The starting design was a nanobody that sat against a bacterial acylphosphatase, covering parts of its helices, strands and loops.

Target: MRRRARISFSSTAARIWPVIRRRVVVQGQVQGVFFRDSVRRMAQQRGVKGWVANRPDAAVEAVFEGEPEAVERLVDFCREGPRGARVDSVDVTDEEPENLTGFDVR

Starting nanobody: QVQLVETGGGLVQPGGSLRLSCTASGFIIIDSFTNWVRQAPGKGLEWLSGISSGDGFKYYADSVKGRFTISRDNAKNTLYLQMNSLQPDDTAVYFCAKLSFRVFDSASNRYNDIWGQGTQVTVSS

Predicted starting complex, target first:
């Protein structure tokens, strides 16, 4: 049986949460496994702004900007990686938001 | 069965300190971004502080930065707010909360957030 608190700022009223920004650098076998596309899809579904890119050193780097819980879900995904990836390490840095719009694959 | 329970509120003189506690049950606190929010009399909700899952990055509203400290004890599944240099305008009901952002559920299309009942803090001479 699933029970949740019912306090809801339904629709447009609740704008109390901060916007946060995280930079993530993922090391491992993480390029060529649809990592960037998987990240883009999740970010768009959750309203997270930023970008994701393959680095020349074989890492995947991403920036996530948005509501805290949504950003946390993207960071957690990066720790797991999509099917076919092997994630060896994830470096997470907190940054000041830049008021980004959209989510880019670079 | 997910629950948050705040304790530690009370009456304190200006300049004083209090530590609020929030015990979680039904989920593991280190796995969530958890927050402190307050509501002063006749005012809206004000987010104060949050601590990220896992790595524990701490965030503060400008209004409390330097005076309030968020922390957690993972063994006790408990979130804390240490409040120092309290002033009368810190008088409010203080809540701990997590907003559970859900993957879109076409049947409900809403957030499942979790709030405690709140604990009253009164700062008065």

Numbering runs sequentially along each chain, without an antibody scheme. Binder framework residues V37, W47 and W115 gathered around target I16 and W17. In CDR2, F57 and Y59 lay against the target strands carrying R22 and D94, while CDR1 F33 and CDR3 F101 met the target helix beginning at P68. All structures here were computed, so every effect on binding is a prediction rather than a measurement. Each round modified the best design so far, called the reference.

Round 1 made S52T/D55F/F101R/I114L, and predicted affinity decreased sharply. No reliable pose emerged. D55F removed a salt bridge to target R79, and F101R put a positive charge where a ring had rested on target R46; either could have hurt.

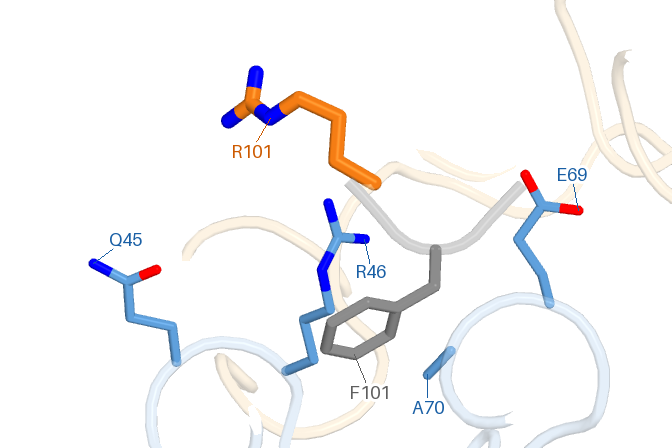
F101R near target R46, E69 and A70, with the old side chain gray, the new one orange and target residues blue. The close-ups each come from a single predicted structure, whose polar contacts are dashed; the description keeps to bonds found in a majority of the models.

Round 2 tried F33V/S52E/F57L/Y59F, and the modelled interaction became much weaker. The binder could not be placed with confidence. The replacements removed rings that had covered target P68 and V92, along with the Y59 hydroxyl, the likely source of hydrogen bonds to target R22 and D94.

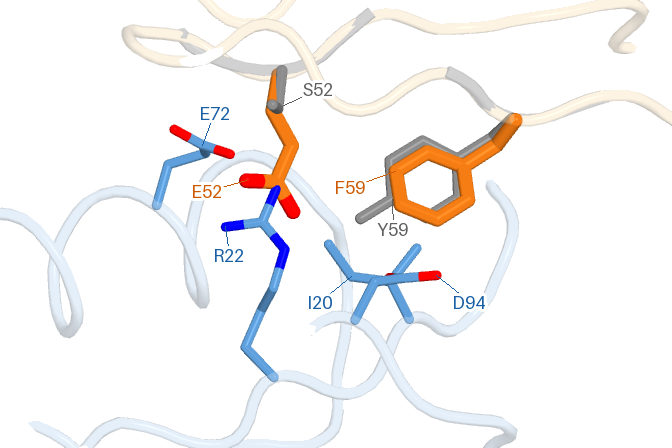
Y59F and S52E, laid onto the earlier pose, near target R22 and D94.

With F33V/S52E/L99Y in round 3, predicted affinity fell steeply, again without a dependable pose. The pair shared with round 2 was a plausible cause, though CDR3 L99Y also added bulk beside target W17.

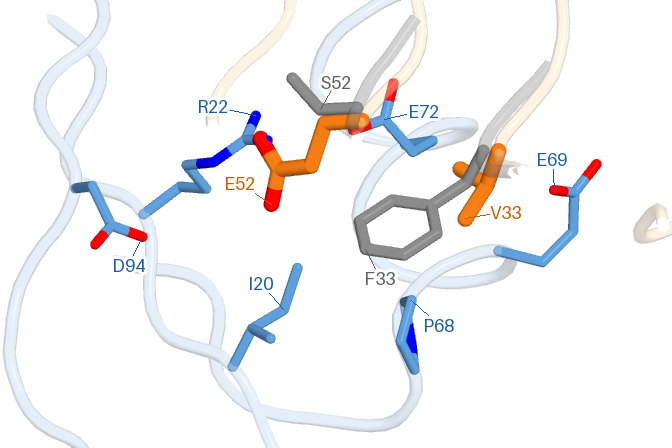
F33V and S52E, laid onto the earlier pose, near target R22, P68 and E72.

Round 4 introduced S53D/D55G/F57P/Y59R in CDR2, and the modelled interaction got weaker. In a shifted pose, D53 formed a salt bridge with target R22 but sat near the like-charged target D94. The bridge to target R79 vanished, and proline and arginine preserved little of the aromatic packing on the strands.

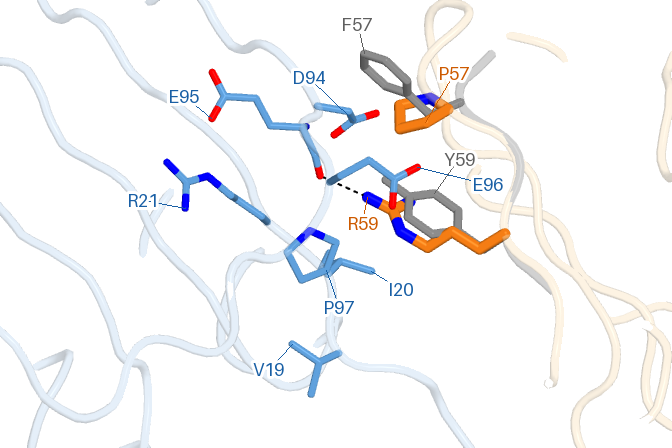
Y59R and F57P near target I20 and D94, with the old binder laid onto the new pose.

Round 5 made D31K/S53G/F104L, and predicted affinity increased. The pose shifted, and CDR3 L104 formed a backbone-to-backbone hydrogen bond with target Q45 and leaned on target G47, whereas phenylalanine had made no lasting contact. CDR1 K31 gained a backbone hydrogen bond to target R73, and G53 kept one to target E72. The wider footprint probably helped, and this became the reference.

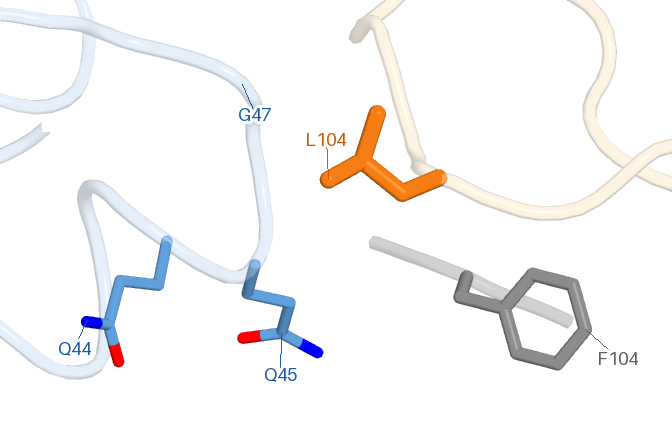
F104L near target Q45 and G47, with the old binder laid onto the new pose.

After S32H/L99M/F101L/V103D in round 6, the modelled interaction grew stronger. H32 hydrogen-bonded to target E69, and D103 to target Q45. The flexible M99 stayed on target W17 while reaching E67, and L101 extended from target R46 to E69, A70 and R73. Together they seemed to fit the helices more closely, and all were kept.

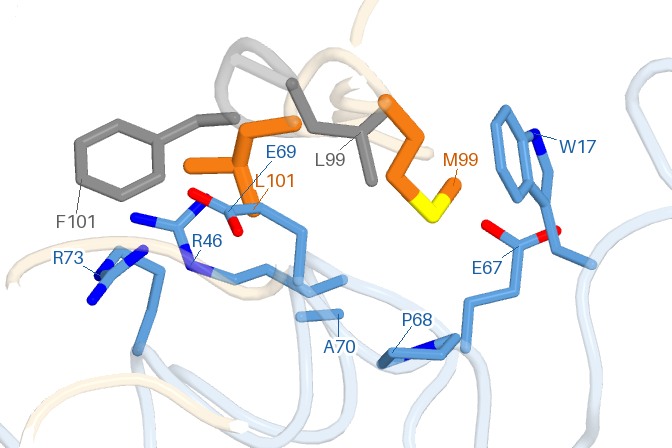
L99M and F101L among target W17, R46, E67 and E69.

Round 7 brought L104Y/D105N/R110K/N112P to CDR3, and predicted affinity rose. Y104 retained leucine's contacts, N105 settled against target Q45, and K110 and P112 had no stable target partner. The benefit may have been indirect, since binder S52, K98 and R102 gained polar contacts with target R22, E69 and R46, respectively. This became the reference.

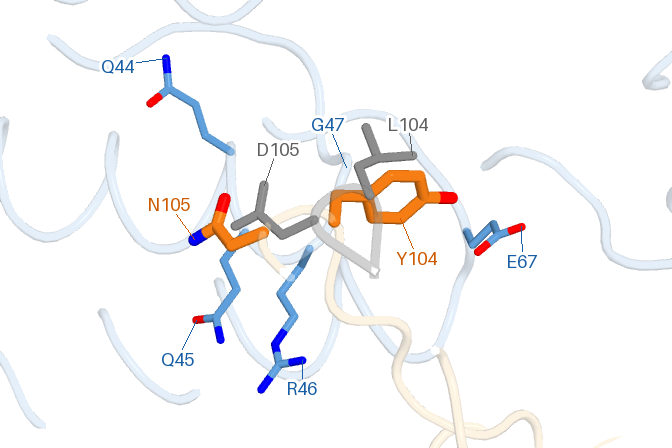
L104Y and D105N beside target Q45, R46 and G47.

Round 8 tried K58E/M99L/D103E/P112K, and the modelled interaction weakened greatly. No trustworthy pose was found. Lengthening D103 may have spoiled its hydrogen bond to target Q45, and losing the rigid proline may have loosened CDR3.

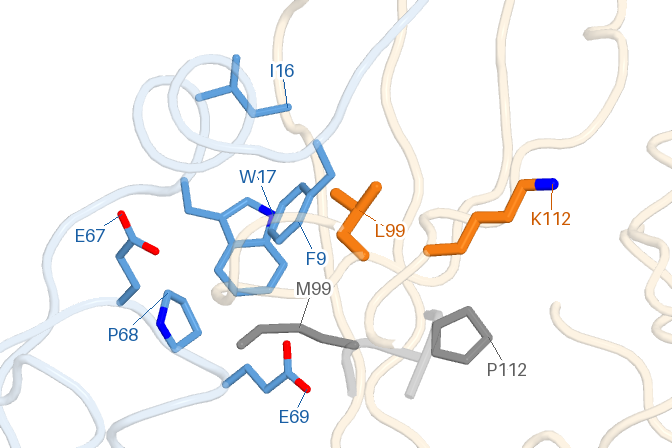
M99L and P112K with target I16, W17, E67 and E69.

With H32S/G54H/K58E/M99L in round 9, predicted affinity stayed about level. S32 gave up hydrogen bonds to target E69 and R73, while H54 bonded to target E72 and R79, and E58 paired with target R2. Gains and losses apparently cancelled, and the reference stood. That K58E/M99L was tolerated here cast suspicion on D103E or P112K in round 8.

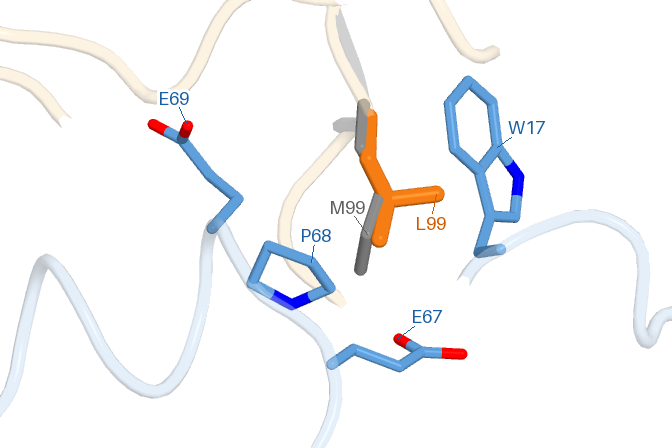
M99L beside target W17, E67 and E69.

Round 10 made I30S/R102Y/Y104L/S108G, and predicted affinity decreased. Y102 lost arginine's salt bridge to target E67 and its backbone hydrogen bond to target R46, while L104 covered less than tyrosine had. These were the likelier causes, as binder positions 30 and 108 made no steady contact.

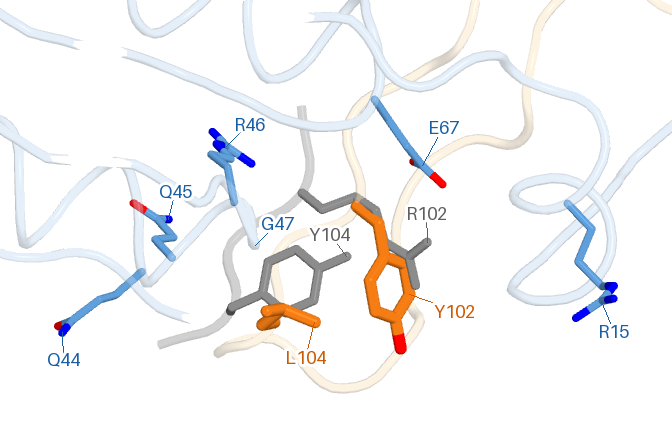
Y104L and R102Y near target Q45, R46 and E67.

S52Q/G53Y/D103Q, in round 11, left the modelled interaction far weaker. The larger CDR2 side chains found new contacts around target E72, but the pose shifted and brought binder D55 near that same acid. Q103 also let go of target Q45. This part of CDR2 seemed to have little room for bulk.

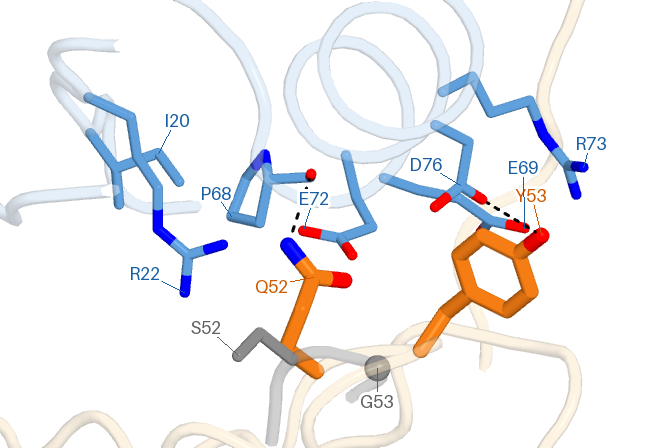
G53Y and S52Q near target R22, P68, E72 and D76.

Round 12 introduced K58S/Y59L/D103R, and predicted affinity dropped sharply. Y59 had spread across target A5, R6, I7 and I20 and hydrogen-bonded to target R22 and D94; leucine, smaller and nonpolar, kept only I20. S58 lost a backbone bond to target A5, and R103 merely grazed target Q45.

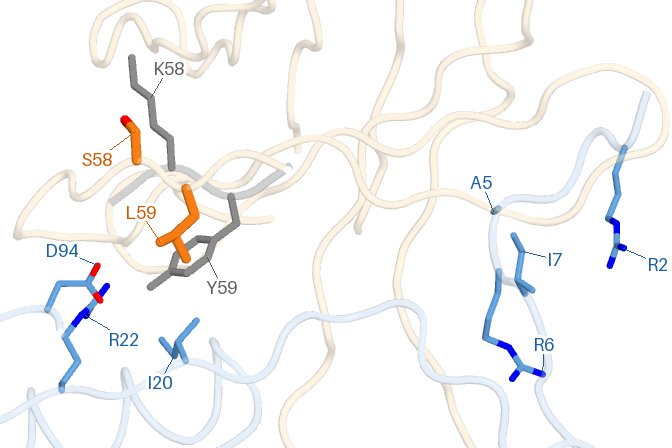
Y59L and K58S near target A5, I20, R22 and D94.

In round 13, K31D/Y59M/L101Y/R102K made the modelled interaction much weaker. The pose shifted, with M59 holding only target I20. Y101 hydrogen-bonded to target E67, but K102 lost the salt bridge there, suggesting that positive charge alone was not enough. D31 retained the backbone bond to target R73.

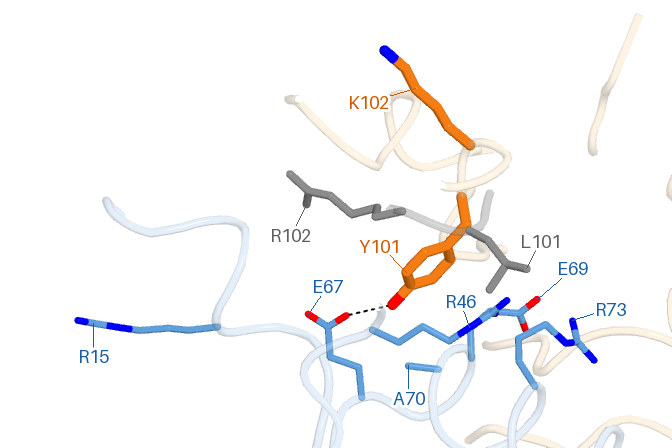
L101Y and R102K near target R46, E67, E69 and A70.

Round 14 tried F57R/K58D/Y59M/Y104W, and predicted affinity decreased greatly. R57 gained a salt bridge with target D94 but faced the positive target R22, while D58 and M59 lost their predecessors' hydrogen bonds. W104 added a bond to the backbone of target R46, apparently too little to offset the CDR2 losses.

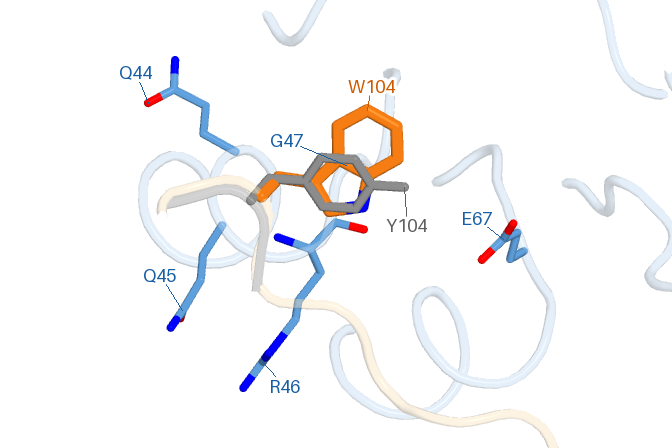
Y104W beside target Q45, R46 and G47.

With F33Y/K58R/A97K/L101I in round 15, the modelled interaction weakened markedly. The binder adopted a different pose, with Y33 and I101 reaching target D76. The small A97 had been tucked against target W17, where a long, charged lysine probably could not fit; K97 instead paired with target E69, close to the like-charged R73.

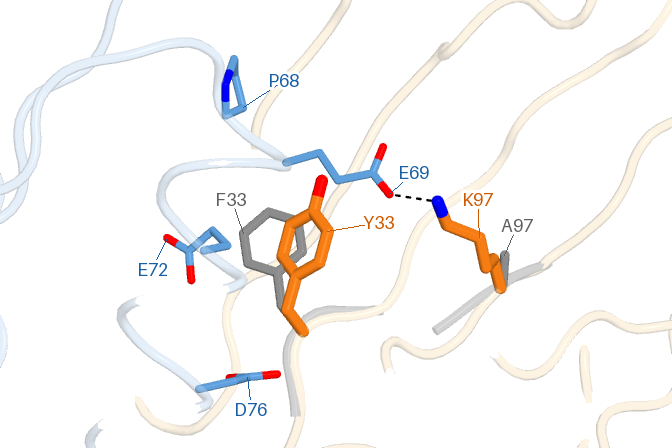
F33Y and A97K near target E69, E72 and D76, with the old binder laid onto the new pose.

Round 16 made S52T/F57N/N105G, and predicted affinity fell a long way. In another pose altogether, T52 and N57 both left target R22 and hydrogen-bonded to target E72. Removing the F57 ring may have released CDR2 from the strands. G105 also lost the packing against target Q45.

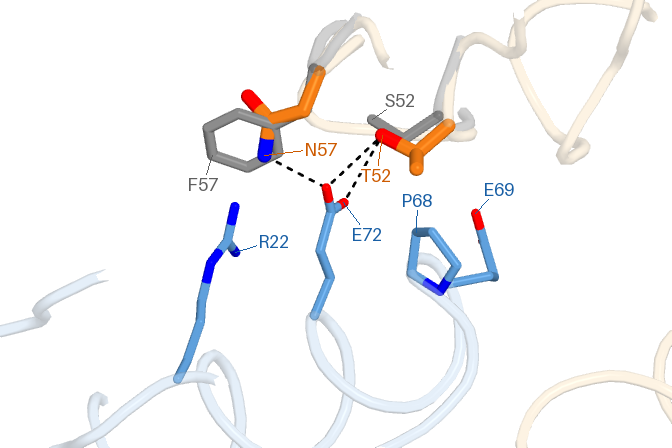
F57N and S52T near target R22 and E72, with the old binder laid onto the new pose.

After S52Y/R102Y/N105H in round 17, the modelled interaction was far weaker, and no pose could be trusted. Tyrosine may have crowded the serine's place beside target R22, while R102Y again removed the charge that paired with target E67.

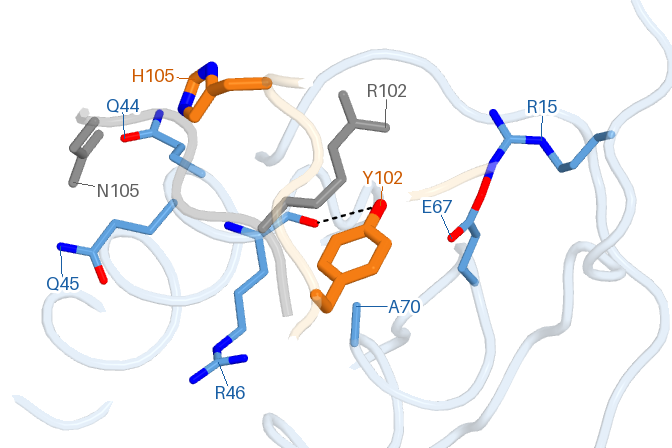
R102Y and N105H near target Q45, R46 and E67.

Round 18 introduced Y59Q/D103Q/D113Y, and predicted affinity decreased steeply. The binder's placement was uncertain, but each replaced residue had supplied both packing and hydrogen bonding: Y59 to target D94, D103 to target Q45 and D113 to target W17.

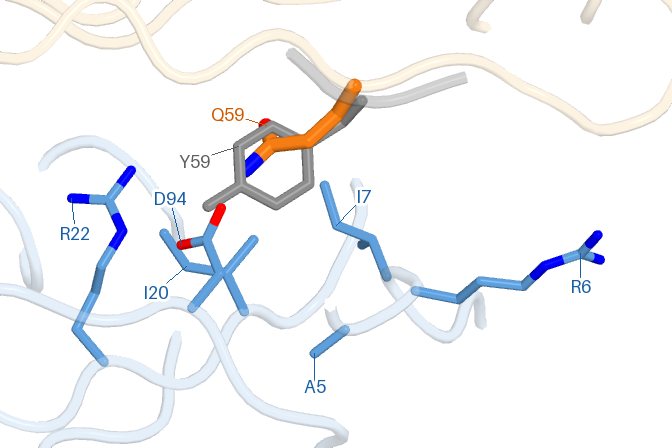
Y59Q near target I20, R22 and D94.

Round 19 tried I28A/G54R/Y104L, and the modelled interaction got stronger. A28 had no lasting target contact, R54 only brushed target E72 and R79, and L104 kept the backbone bond to target Q45 while leaving target R46. The contacts did not explain the gain, though the result suggested that Y104L had not been the main problem in round 10. All three replacements were kept.

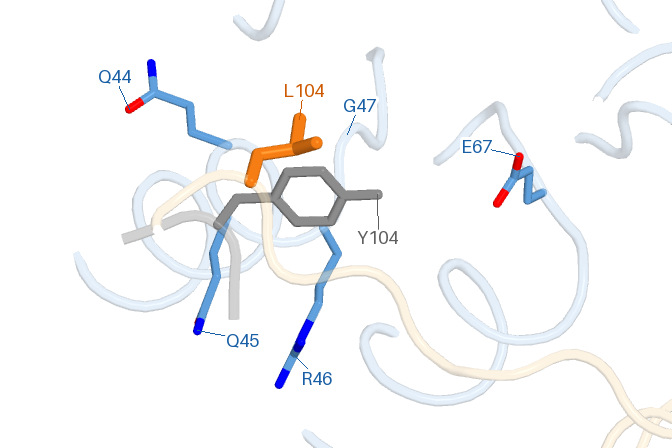
Y104L beside target Q45, R46 and G47.

The round 19 design was the best overall, with a confidently modelled interface and much higher predicted affinity than the start. It carried I28A/D31K/S32H/S53G/G54R/L99M/F101L/V103D/F104L/D105N/R110K/N112P.

Final nanobody: QVQLVETGGGLVQPGGSLRLSCTASGFAIIKHFTNWVRQAPGKGLEWLSGISGRDGFKYYADSVKGRFTISRDNAKNTLYLQMNSLQPDDTAVYFCAKMSLRDLNSASNKYPDIWGQGTQVTVSS

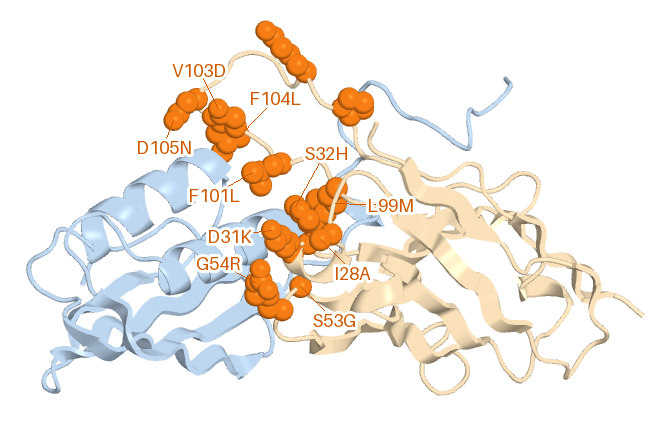
The final complex, with the target pale blue, the binder pale orange and side chains that differ from the start as orange spheres.

The predictions favored a binder that surrounded target W17 with nonpolar side chains (V37, W47, A97, M99 and W115) and laid aromatic rings on the strands, with F57 over target R22 and V92 and Y59 hydrogen-bonding to target R22 and D94. Along the helix beginning at target P68, they favored a ring at binder position 33, a hydrogen-bonding residue at 32, leucine at 101 and an acid at 55 facing target R79. In CDR3, they favored R102 paired with target E67, and the short D103 and the backbone of 104 bonded to target Q45; either leucine or tyrosine served at 104.

Designs fared worse in the predictions when they enlarged binder S52, put bulk at 53 or 97, or replaced F33, F57, Y59, R102 or D103. New charges that paired with one target residue while facing a like charge also accompanied losses. Because replacements always came in groups, these preferences for individual positions remained inferences.